Designing an antibody against a Mucispirillum HPt domain

How does an antibody grip a helical surface where greasy side chains lie among charged and polar ones? It must cover the nonpolar parts without leaving polar groups stripped of water and short of partners. The target here is an HPt domain-containing protein from Mucispirillum. Every structure and binding effect described is a computational prediction, not a measurement.

Target sequence: MKVDMETLAKSTGISNIEQLKGFVNDFFTICSKDLARIPQVIEKGDNEALIRHSHNIYGAAYRLRLEDIKQAAACLVRAANNMETEKYDKLYDELAEVFTTSSLDYKETA

Starting antibody Fv: VH: QVQLVQSGAELKKPGSSVKVSCKASGYPSVFLGANWVKQAPGQGLEWIGRIKTRTGETHYNQDFKDKATLTVDKSTNTAYMELSSLRSEDTAVYYCARWRAYYLWDWGQGTLVTVSS VL: DIQMTQSPSTLSASVGDRVTITCKASENIDNLLSWYQQKPGKAPKLLIYGADILRTGVPSRFSGSGSGTDFTLTISSLQPDDFATYYCGQSENNHVTFGQGTKVEVK

Folding the sequences together gives this model.
Amino acid sequence: MKVDMETLAKSTGISNIEQLKGFVNDFFTICSKDLARIPQVIEKGDNEALIRHSHNIYGAAYRLRLEDIKQAAACLVRAANNMETEKYDKLYDELAEVFTTSSLDYKETA
Amino acid sequence: QVQLVQSGAELKKPGSSVKVSCKASGYPSVFLGANWVKQAPGQGLEWIGRIKTRTGETHYNQDFKDKATLTVDKSTNTAYMELSSLRSEDTAVYYCARWRAYYLWDWGQGTLVTVSS
Amino acid sequence: DIQMTQSPSTLSASVGDRVTITCKASENIDNLLSWYQQKPGKAPKLLIYGADILRTGVPSRFSGSGSGTDFTLTISSLQPDDFATYYCGQSENNHVTFGQGTKVEVK
């Protein structure tokens, strides 16, 4: 997804653009760690950890109005809560794609 | 569980071109992004570029911008790299690798391209 | 572009040795660093991603550490299967860069 500071300032109510940039930078730095952990916890069958990591990304994306990342994370959280293990790899790949594309595009334009 | 199978070795003359294929299979069956890497004899790994399978968007190492062309066929889960105007310094093993969450998770077996007169 | 500097280029070691390989990025790459193992005639294999996360099936004697610009791969007790060339890699800014490699060979 495109990360546009003017749009995010409106949707978050955070008018200080430099502060908002700091929050977005922190989101990608912190949540990339959660994203990196998910393949291992899927393979180990640690469903509680899967819920934790995916929910951390969901909650942070929700607070910053990063809607495409939020929606992809929500799908994985929902599948994990329902123990739909056959969906995990596909939903993770979708989350990882939107997350990494958004991160790399943001860093190019920031 | 994901397997990347590359096309076989090529022996080419200077000035010709070559097209190397990389077919993905296994679960998930869809490439999200294919990277290409050169390894000249006795040398390290050199990134050529990446193609996003869904959009066809490409990113190239500047050194390969006029040498390599990356394409993808979504219907067959196959990525392609074409090398043009082959020279002796293009002699190398070429790898495809699957991009997933910033990292190269799965690698093809490599394709030896030899350029000699 | 981000440059990755590995050291040493070659390391002579015996079975049972503790092996340490370092990788330095020219810019901050957070935890977006990977380590690959390559044996002669074989494709590289991803060992460690996210700087410190072992891929499933990688022996626990391998560990990664670091963030930002300075990263380390450690083999706590070298085994015969570990004689190989090791590369670090990063993918910040849509470009992939590898270190020049570290060959770990029999002393």

Numbering is sequential along each chain. Antibody residues are marked heavy or light, and their contacts are with target residues. Each design is made from, and compared with, the best so far, called the baseline.

1. Problem: Light Asp30 hydrogen-bonds to and packs against target Thr29, while light Ile53 rests on Ala36, Arg37 and Gln40. What does light Asp30Met/Ile53Leu do? Solution: The design is predicted to bind worse. Leucine keeps isoleucine's partners, but methionine only packs on Thr29. Salt bridges from heavy Arg100 to Asp89 and light Asp52 to Arg37 also disappear. These polar losses may outweigh new packing of heavy Leu32 on Glu97.

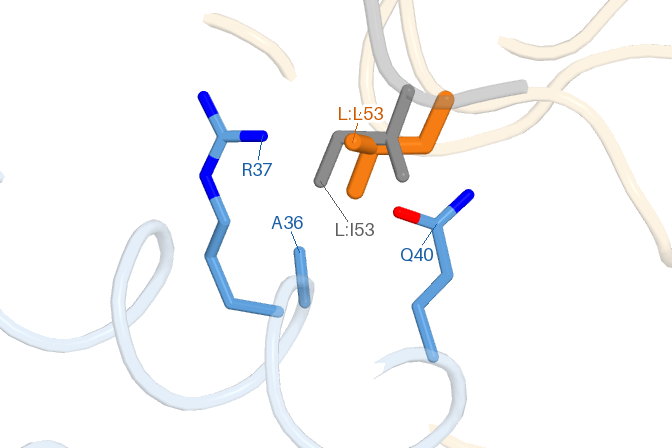
Light Ile53Leu beside target Ala36, Arg37 and Gln40, with the old side chain gray, the new one orange and the target blue. Only one of the repeated predictions is pictured each time, with dashes for its possible hydrogen bonds; only those that persist from model to model count as bonds in the text.

2. Problem: In CDR-H3, heavy Arg98 grazes target Asp93, and heavy Tyr102 packs against Phe99, Thr100 and Leu104 while hydrogen-bonding to Ser103. How does heavy Arg98Gly/Tyr102His fare? Solution: It is predicted to bind far worse, with no reliable pose. Glycine may loosen the loop, and histidine may be too polar for this patch, but their effects cannot be separated.

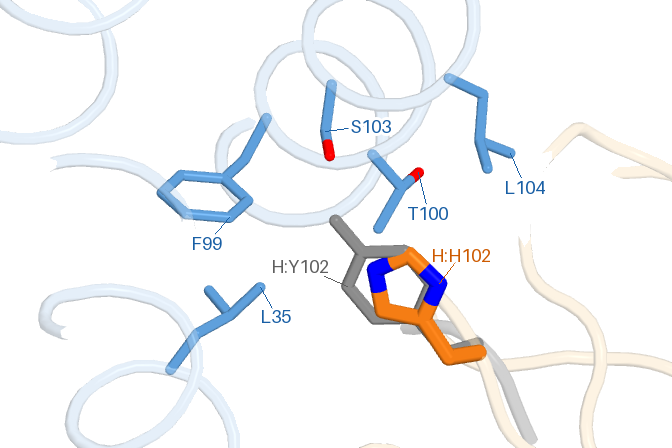
Heavy Tyr102His, laid onto the baseline pose, near target Phe99, Thr100, Ser103 and Leu104.

3. Problem: Heavy Trp99 lies against target Leu104. Heavy Arg100 forms salt bridges with Asp89 and Asp93 and packs on target Tyr92. What follows from heavy Trp99Ile/Arg100Asn? Solution: The pair is predicted to diminish binding sharply, leaving the antibody's placement uncertain. Asparagine lacks the charge and reach to pair with the aspartates, a plausible cause, though the indole ring goes too.

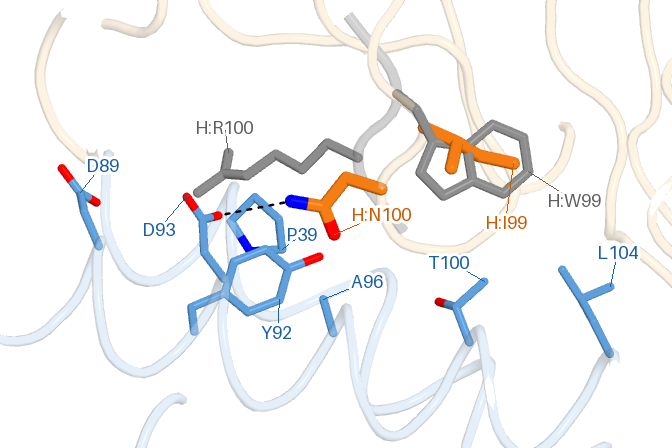
Heavy Trp99Ile/Arg100Asn with target Asp89, Tyr92, Asp93 and Leu104.

4. Problem: Heavy Tyr102 covers the patch around target Phe99, and the backbone of light Leu54 hydrogen-bonds to Gln40. What about heavy Tyr102Val with light Leu54Tyr? Solution: This design is predicted to bind worse. Valine reaches only Thr100, and the new tyrosine just brushes Gln40. The light chain gains polar contacts at Gln40 and Glu43 but loses its hold on Thr29 and Ser32, suggesting a shifted pose.

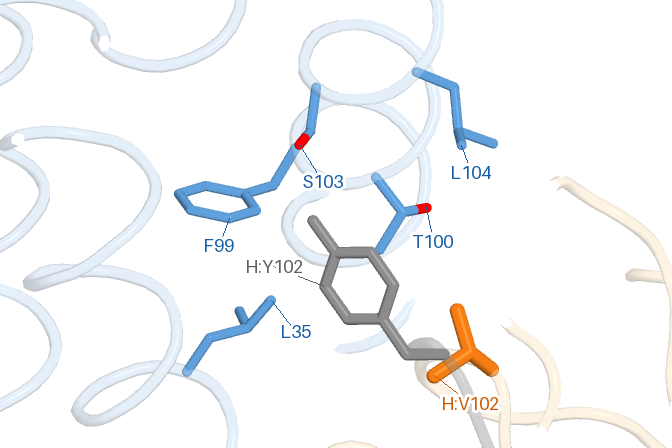
Heavy Tyr102Val near target Phe99, Thr100, Ser103 and Leu104.

5. Problem: Light Glu92, in CDR-L3, packs against target Lys107 and forms a salt bridge with it. What does light Glu92Leu change? Solution: Predicted binding stays about the same. Leucine still packs on the lysine, and heavy Trp99 adds contact with Thr100. The bridge may be worth little, as is common near water.

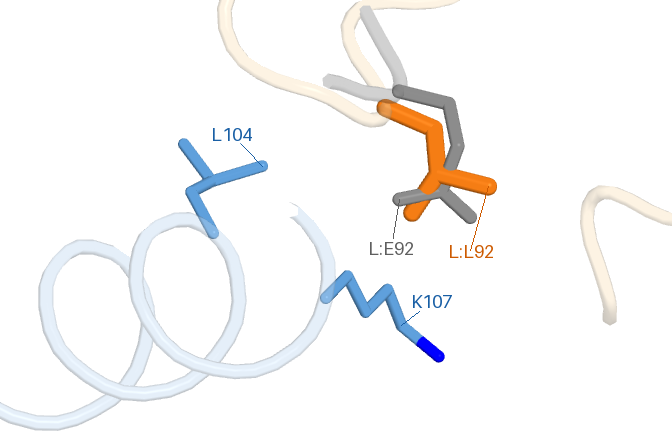
Light Glu92Leu beside target Leu104 and Lys107.

6. Problem: Light Tyr49, a framework residue, sits against target Ala36. What happens when light Tyr49Phe removes its hydroxyl? Solution: The edit is predicted to diminish binding greatly. Phenylalanine still packs on Ala36, so the contacts do not explain the loss. The hydroxyl may serve some polar or structural role.

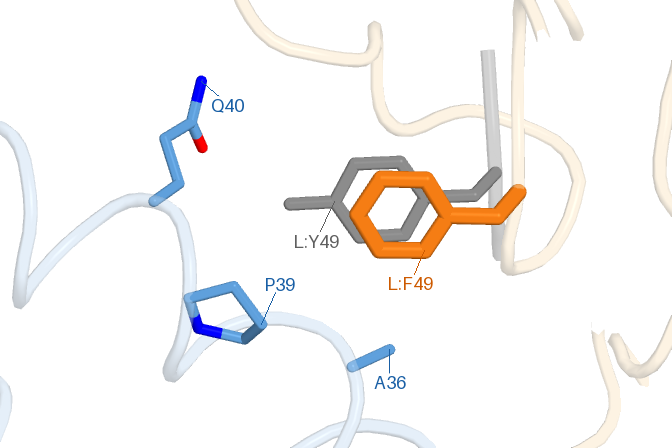
Light Tyr49Phe with target Ala36, Pro39 and Gln40.

7. Problem: Heavy Lys52, in CDR-H2, makes only glancing contact with target Glu97 and Thr101. What comes of heavy Lys52Tyr? Solution: It is predicted to boost binding and becomes the baseline. Tyrosine packs on Thr101, probably because a rigid ring covers the threonine's methyl group better than a flexible, charged chain does.

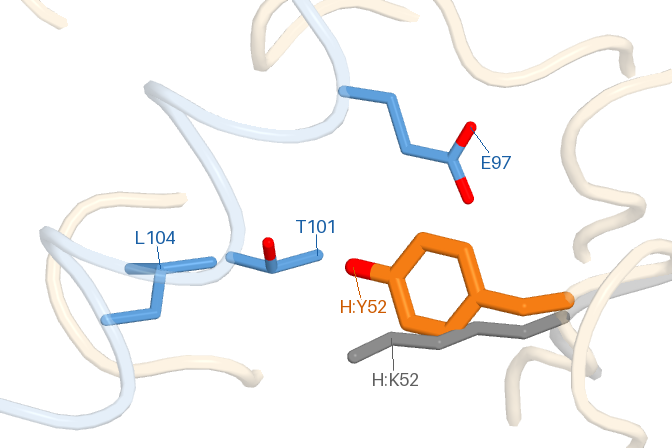
Heavy Lys52Tyr near target Glu97, Thr101 and Leu104.

8. Problem: Heavy Tyr102 still touches target Phe99, Thr100, Ser103 and Leu104. How does heavy Tyr102Val do alone? Solution: It is predicted to bind far worse, and no dependable pose emerges. Valine is hydrophobic but short, so greasiness without reach seems insufficient here.

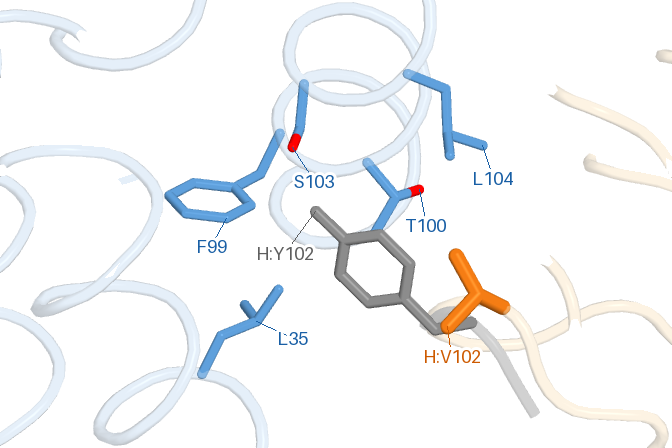
Heavy Tyr102Val with target Leu35, Phe99, Thr100, Ser103 and Leu104.

9. Problem: In this baseline, light Leu54 only skims target Gln40. What is the effect of light Leu54Lys? Solution: Predicted binding is essentially unchanged. Lysine likewise skims Gln40, so this CDR-L2 side chain probably contributes little to the interface.

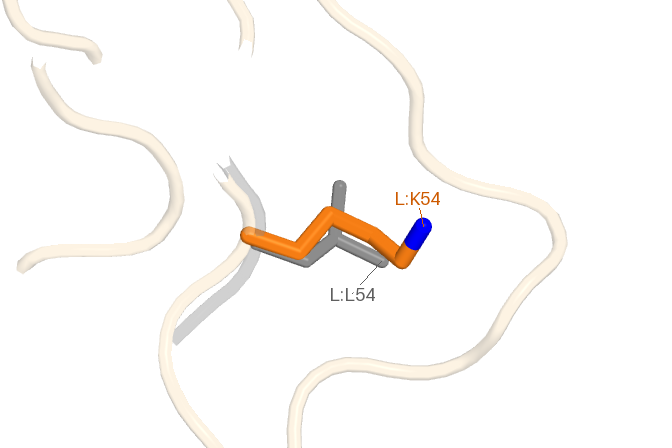
Light Leu54Lys, with no target residue close enough to draw.

10. Problem: Heavy Arg54 forms a salt bridge with target Glu97. Where does heavy Arg54Ser leave the design? Solution: It is predicted to bind about as well. Serine hydrogen-bonds to Glu97, and light Asn94 gains a hydrogen bond to Glu108. A neutral donor appears adequate for this carboxylate.

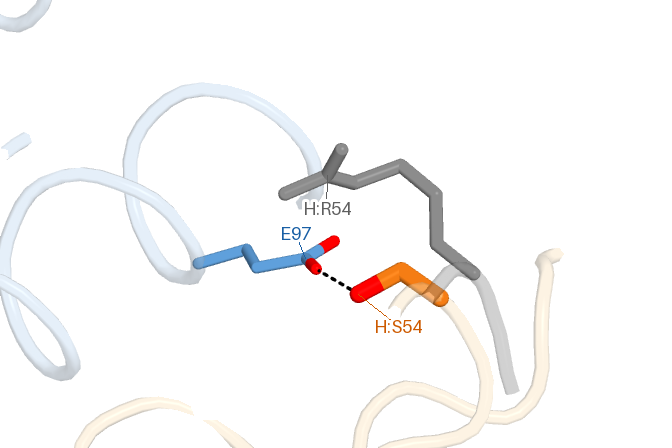
Heavy Arg54Ser beside target Glu97.

11. Problem: Light Asn94 packs against target Leu104. What does the extra methylene of light Asn94Gln do? Solution: The design is predicted to bind better and becomes the baseline. Glutamine keeps Leu104, packs on Glu108 and hydrogen-bonds to Asp105. Its longer reach probably explains the gain, which comes despite heavy Arg100 losing its bridge to Asp89.

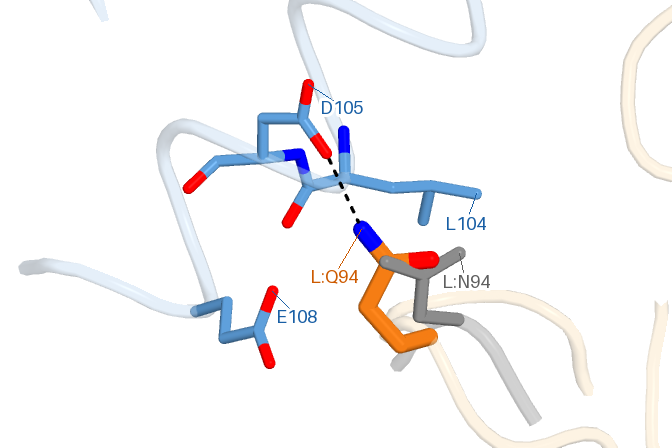
Light Asn94Gln with target Leu104, Asp105 and Glu108.

12. Problem: Light Glu92 now holds target Lys107 through packing, a salt bridge and a backbone hydrogen bond. How does light Glu92Thr compare? Solution: Predicted binding hardly moves, although threonine only grazes Leu104 and Lys107. As with leucine, the acidic charge seems dispensable.

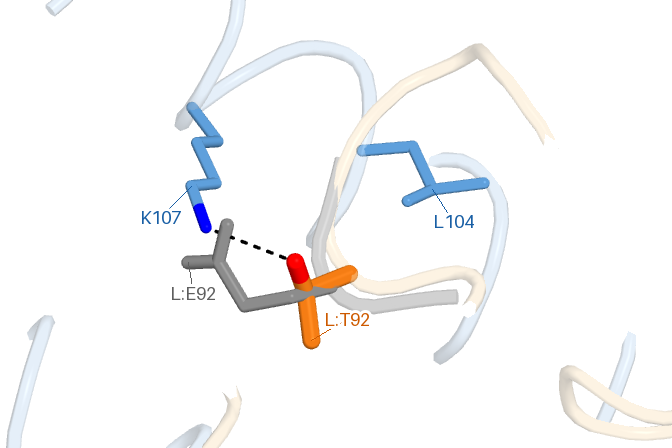
Light Glu92Thr near target Leu104 and Lys107.

13. Problem: Heavy Tyr102 packs on target Phe99, Thr100, Ser103 and Leu104 and hydrogen-bonds to Ser103. What happens with heavy Tyr102Ser, which keeps a hydroxyl but no ring? Solution: The edit is predicted to diminish binding severely, with no trustworthy pose. A hydroxyl on so short a side chain presumably cannot replace the ring's coverage.

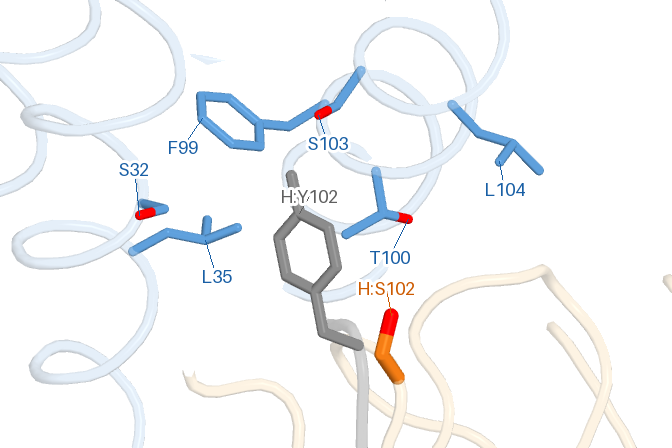
Heavy Tyr102Ser with target Phe99, Thr100, Ser103 and Leu104.

14. Problem: Heavy Pro28 brushes target Asp93, and heavy Trp99 rests on Thr100. What does heavy Pro28Leu/Trp99Ser bring? Solution: Predicted binding stays level. Neither new residue keeps a steady contact, but heavy Tyr27 hydrogen-bonds to Asp93 and heavy Arg100 regains Asp89, perhaps compensating. This hints that losing the arginine mattered more than losing the tryptophan in design 3.

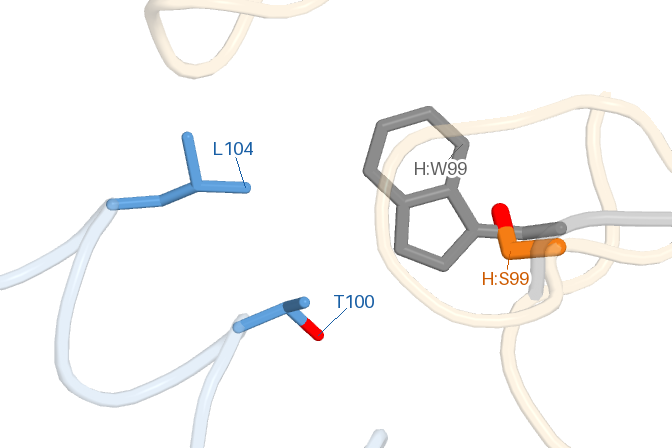
Heavy Trp99Ser near target Thr100 and Leu104.

15. Problem: Light Asn31 hydrogen-bonds to target Ser32, and light Glu92 pairs with Lys107. What results from light Asn31Thr/Glu92Tyr? Solution: Together they are predicted to boost binding, and both enter the baseline. Threonine gives up Ser32 and lightly touches Lys33. Tyrosine loses the salt bridge but keeps the packing and backbone hydrogen bond to Lys107. A ring may suit lysine's hydrocarbon stem, but neither edit is tested alone.

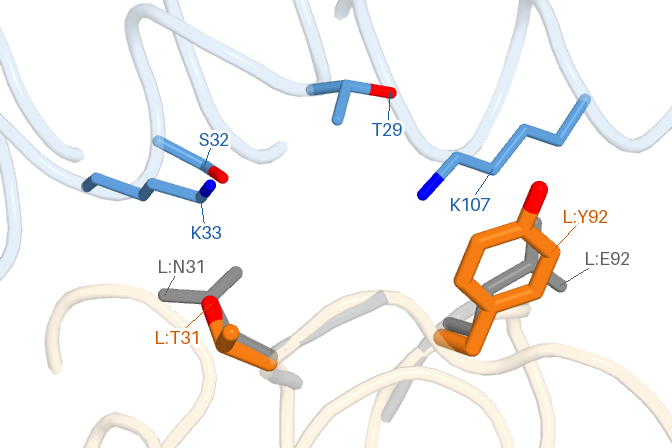
Light Asn31Thr/Glu92Tyr with target Thr29, Ser32, Lys33 and Lys107.

16. Problem: Heavy Leu32 packs on target Asp93 and Glu97, while light Leu32 grazes Ser32 and Lys107. How does heavy Leu32Tyr with light Leu32His perform? Solution: It is predicted to bind about equally well, and both rings keep the old partners. Elsewhere, heavy Arg98 bridges to Asp93, heavy Tyr102 packs on Ser103 and light Tyr49 hydrogen-bonds to the Ala36 backbone, while light Asp30 stops packing on Thr29. These shifts apparently add little overall.

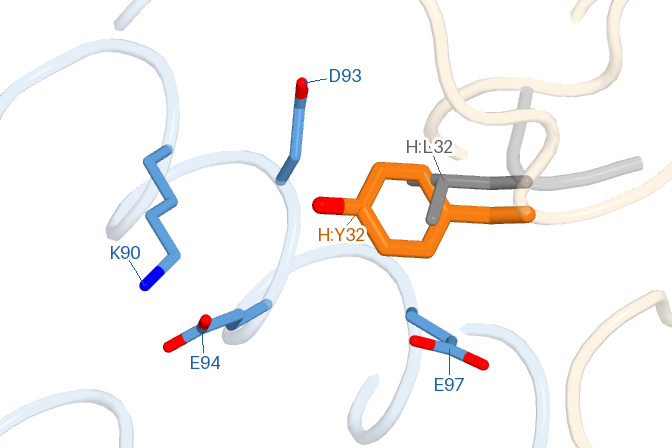
Heavy Leu32Tyr near target Lys90, Asp93, Glu94 and Glu97.

17. Problem: Light Asp52 forms a salt bridge with target Arg37, and light Asn93 is in faint contact with Leu104. What does light Asp52Thr/Asn93Thr do? Solution: No real change in binding is predicted. The threonines merely brush those same partners, and heavy Tyr102 adds packing on Ser103. This salt bridge also appears expendable.

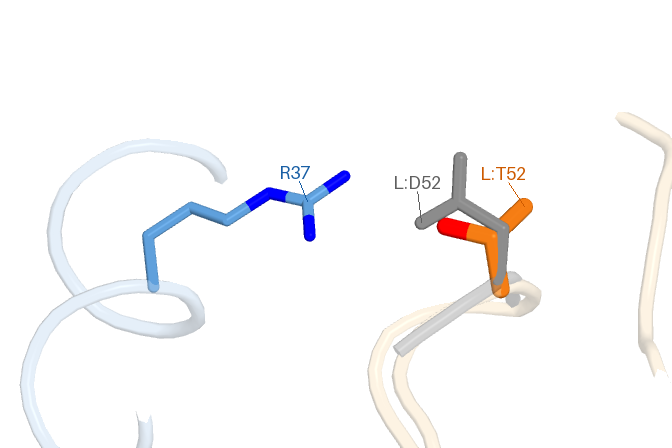
Light Asp52Thr beside target Arg37.

18. Problem: Heavy Tyr102 lays its ring on target Phe99, Thr100 and Leu104 and hydrogen-bonds to Ser103. What follows from heavy Tyr102Phe? Solution: Predicted binding is about the same, so tyrosine stays. Phenylalanine loses the hydrogen bond but packs against the whole patch, including Ser103. Given the results with valine and serine, the large ring seems to be what counts.

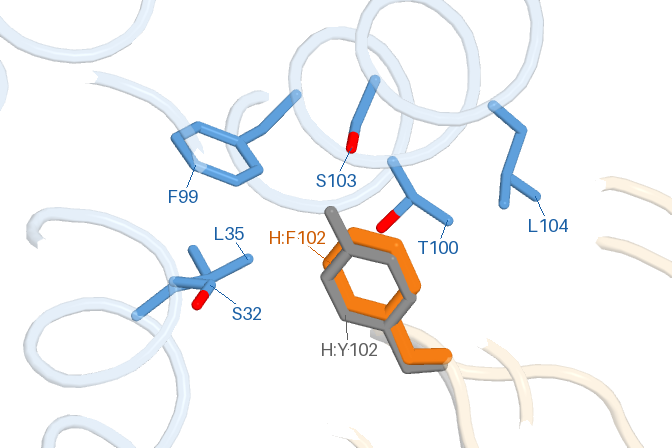
Heavy Tyr102Phe with target Phe99, Thr100, Ser103 and Leu104.

The best design overall is design 15, carrying heavy Lys52Tyr and light Asn31Thr/Glu92Tyr/Asn94Gln. It is predicted to bind far better than the start, with a confidently modelled interface.

Final antibody: VH: QVQLVQSGAELKKPGSSVKVSCKASGYPSVFLGANWVKQAPGQGLEWIGRIYTRTGETHYNQDFKDKATLTVDKSTNTAYMELSSLRSEDTAVYYCARWRAYYLWDWGQGTLVTVSS VL: DIQMTQSPSTLSASVGDRVTITCKASENIDTLLSWYQQKPGKAPKLLIYGADILRTGVPSRFSGSGSGTDFTLTISSLQPDDFATYYCGQSYNQHVTFGQGTKVEVK

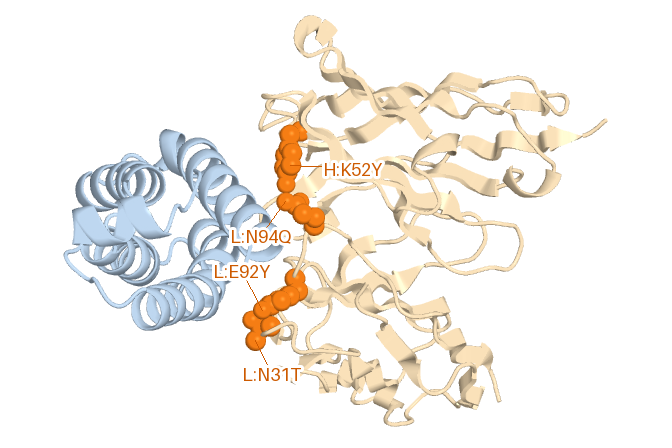
The whole final complex, with the target pale blue, the antibody pale orange and side chains that differ from the start as orange spheres.

What does this target want? The predictions favor a large aromatic ring, tyrosine or phenylalanine, at heavy 102 over target Phe99, Thr100 and Leu104, and specifically tyrosine at light 49 against Ala36. They favor tyrosine at heavy 52 near Thr101 and glutamine at light 94 to reach Asp105 and Glu108. Light Thr31 and light Tyr92 are favored as a pair. Heavy Arg100 against target Asp93, light Asp30 at Thr29 and light Ile53 over Ala36, Arg37 and Gln40 look worth keeping, though each was changed only alongside another edit.

The predictions disfavor small side chains at heavy 102 and removal of the light Tyr49 hydroxyl. They give little reason to protect the salt bridges to target Arg37, Glu97 and Lys107, each of which can go without a computed cost.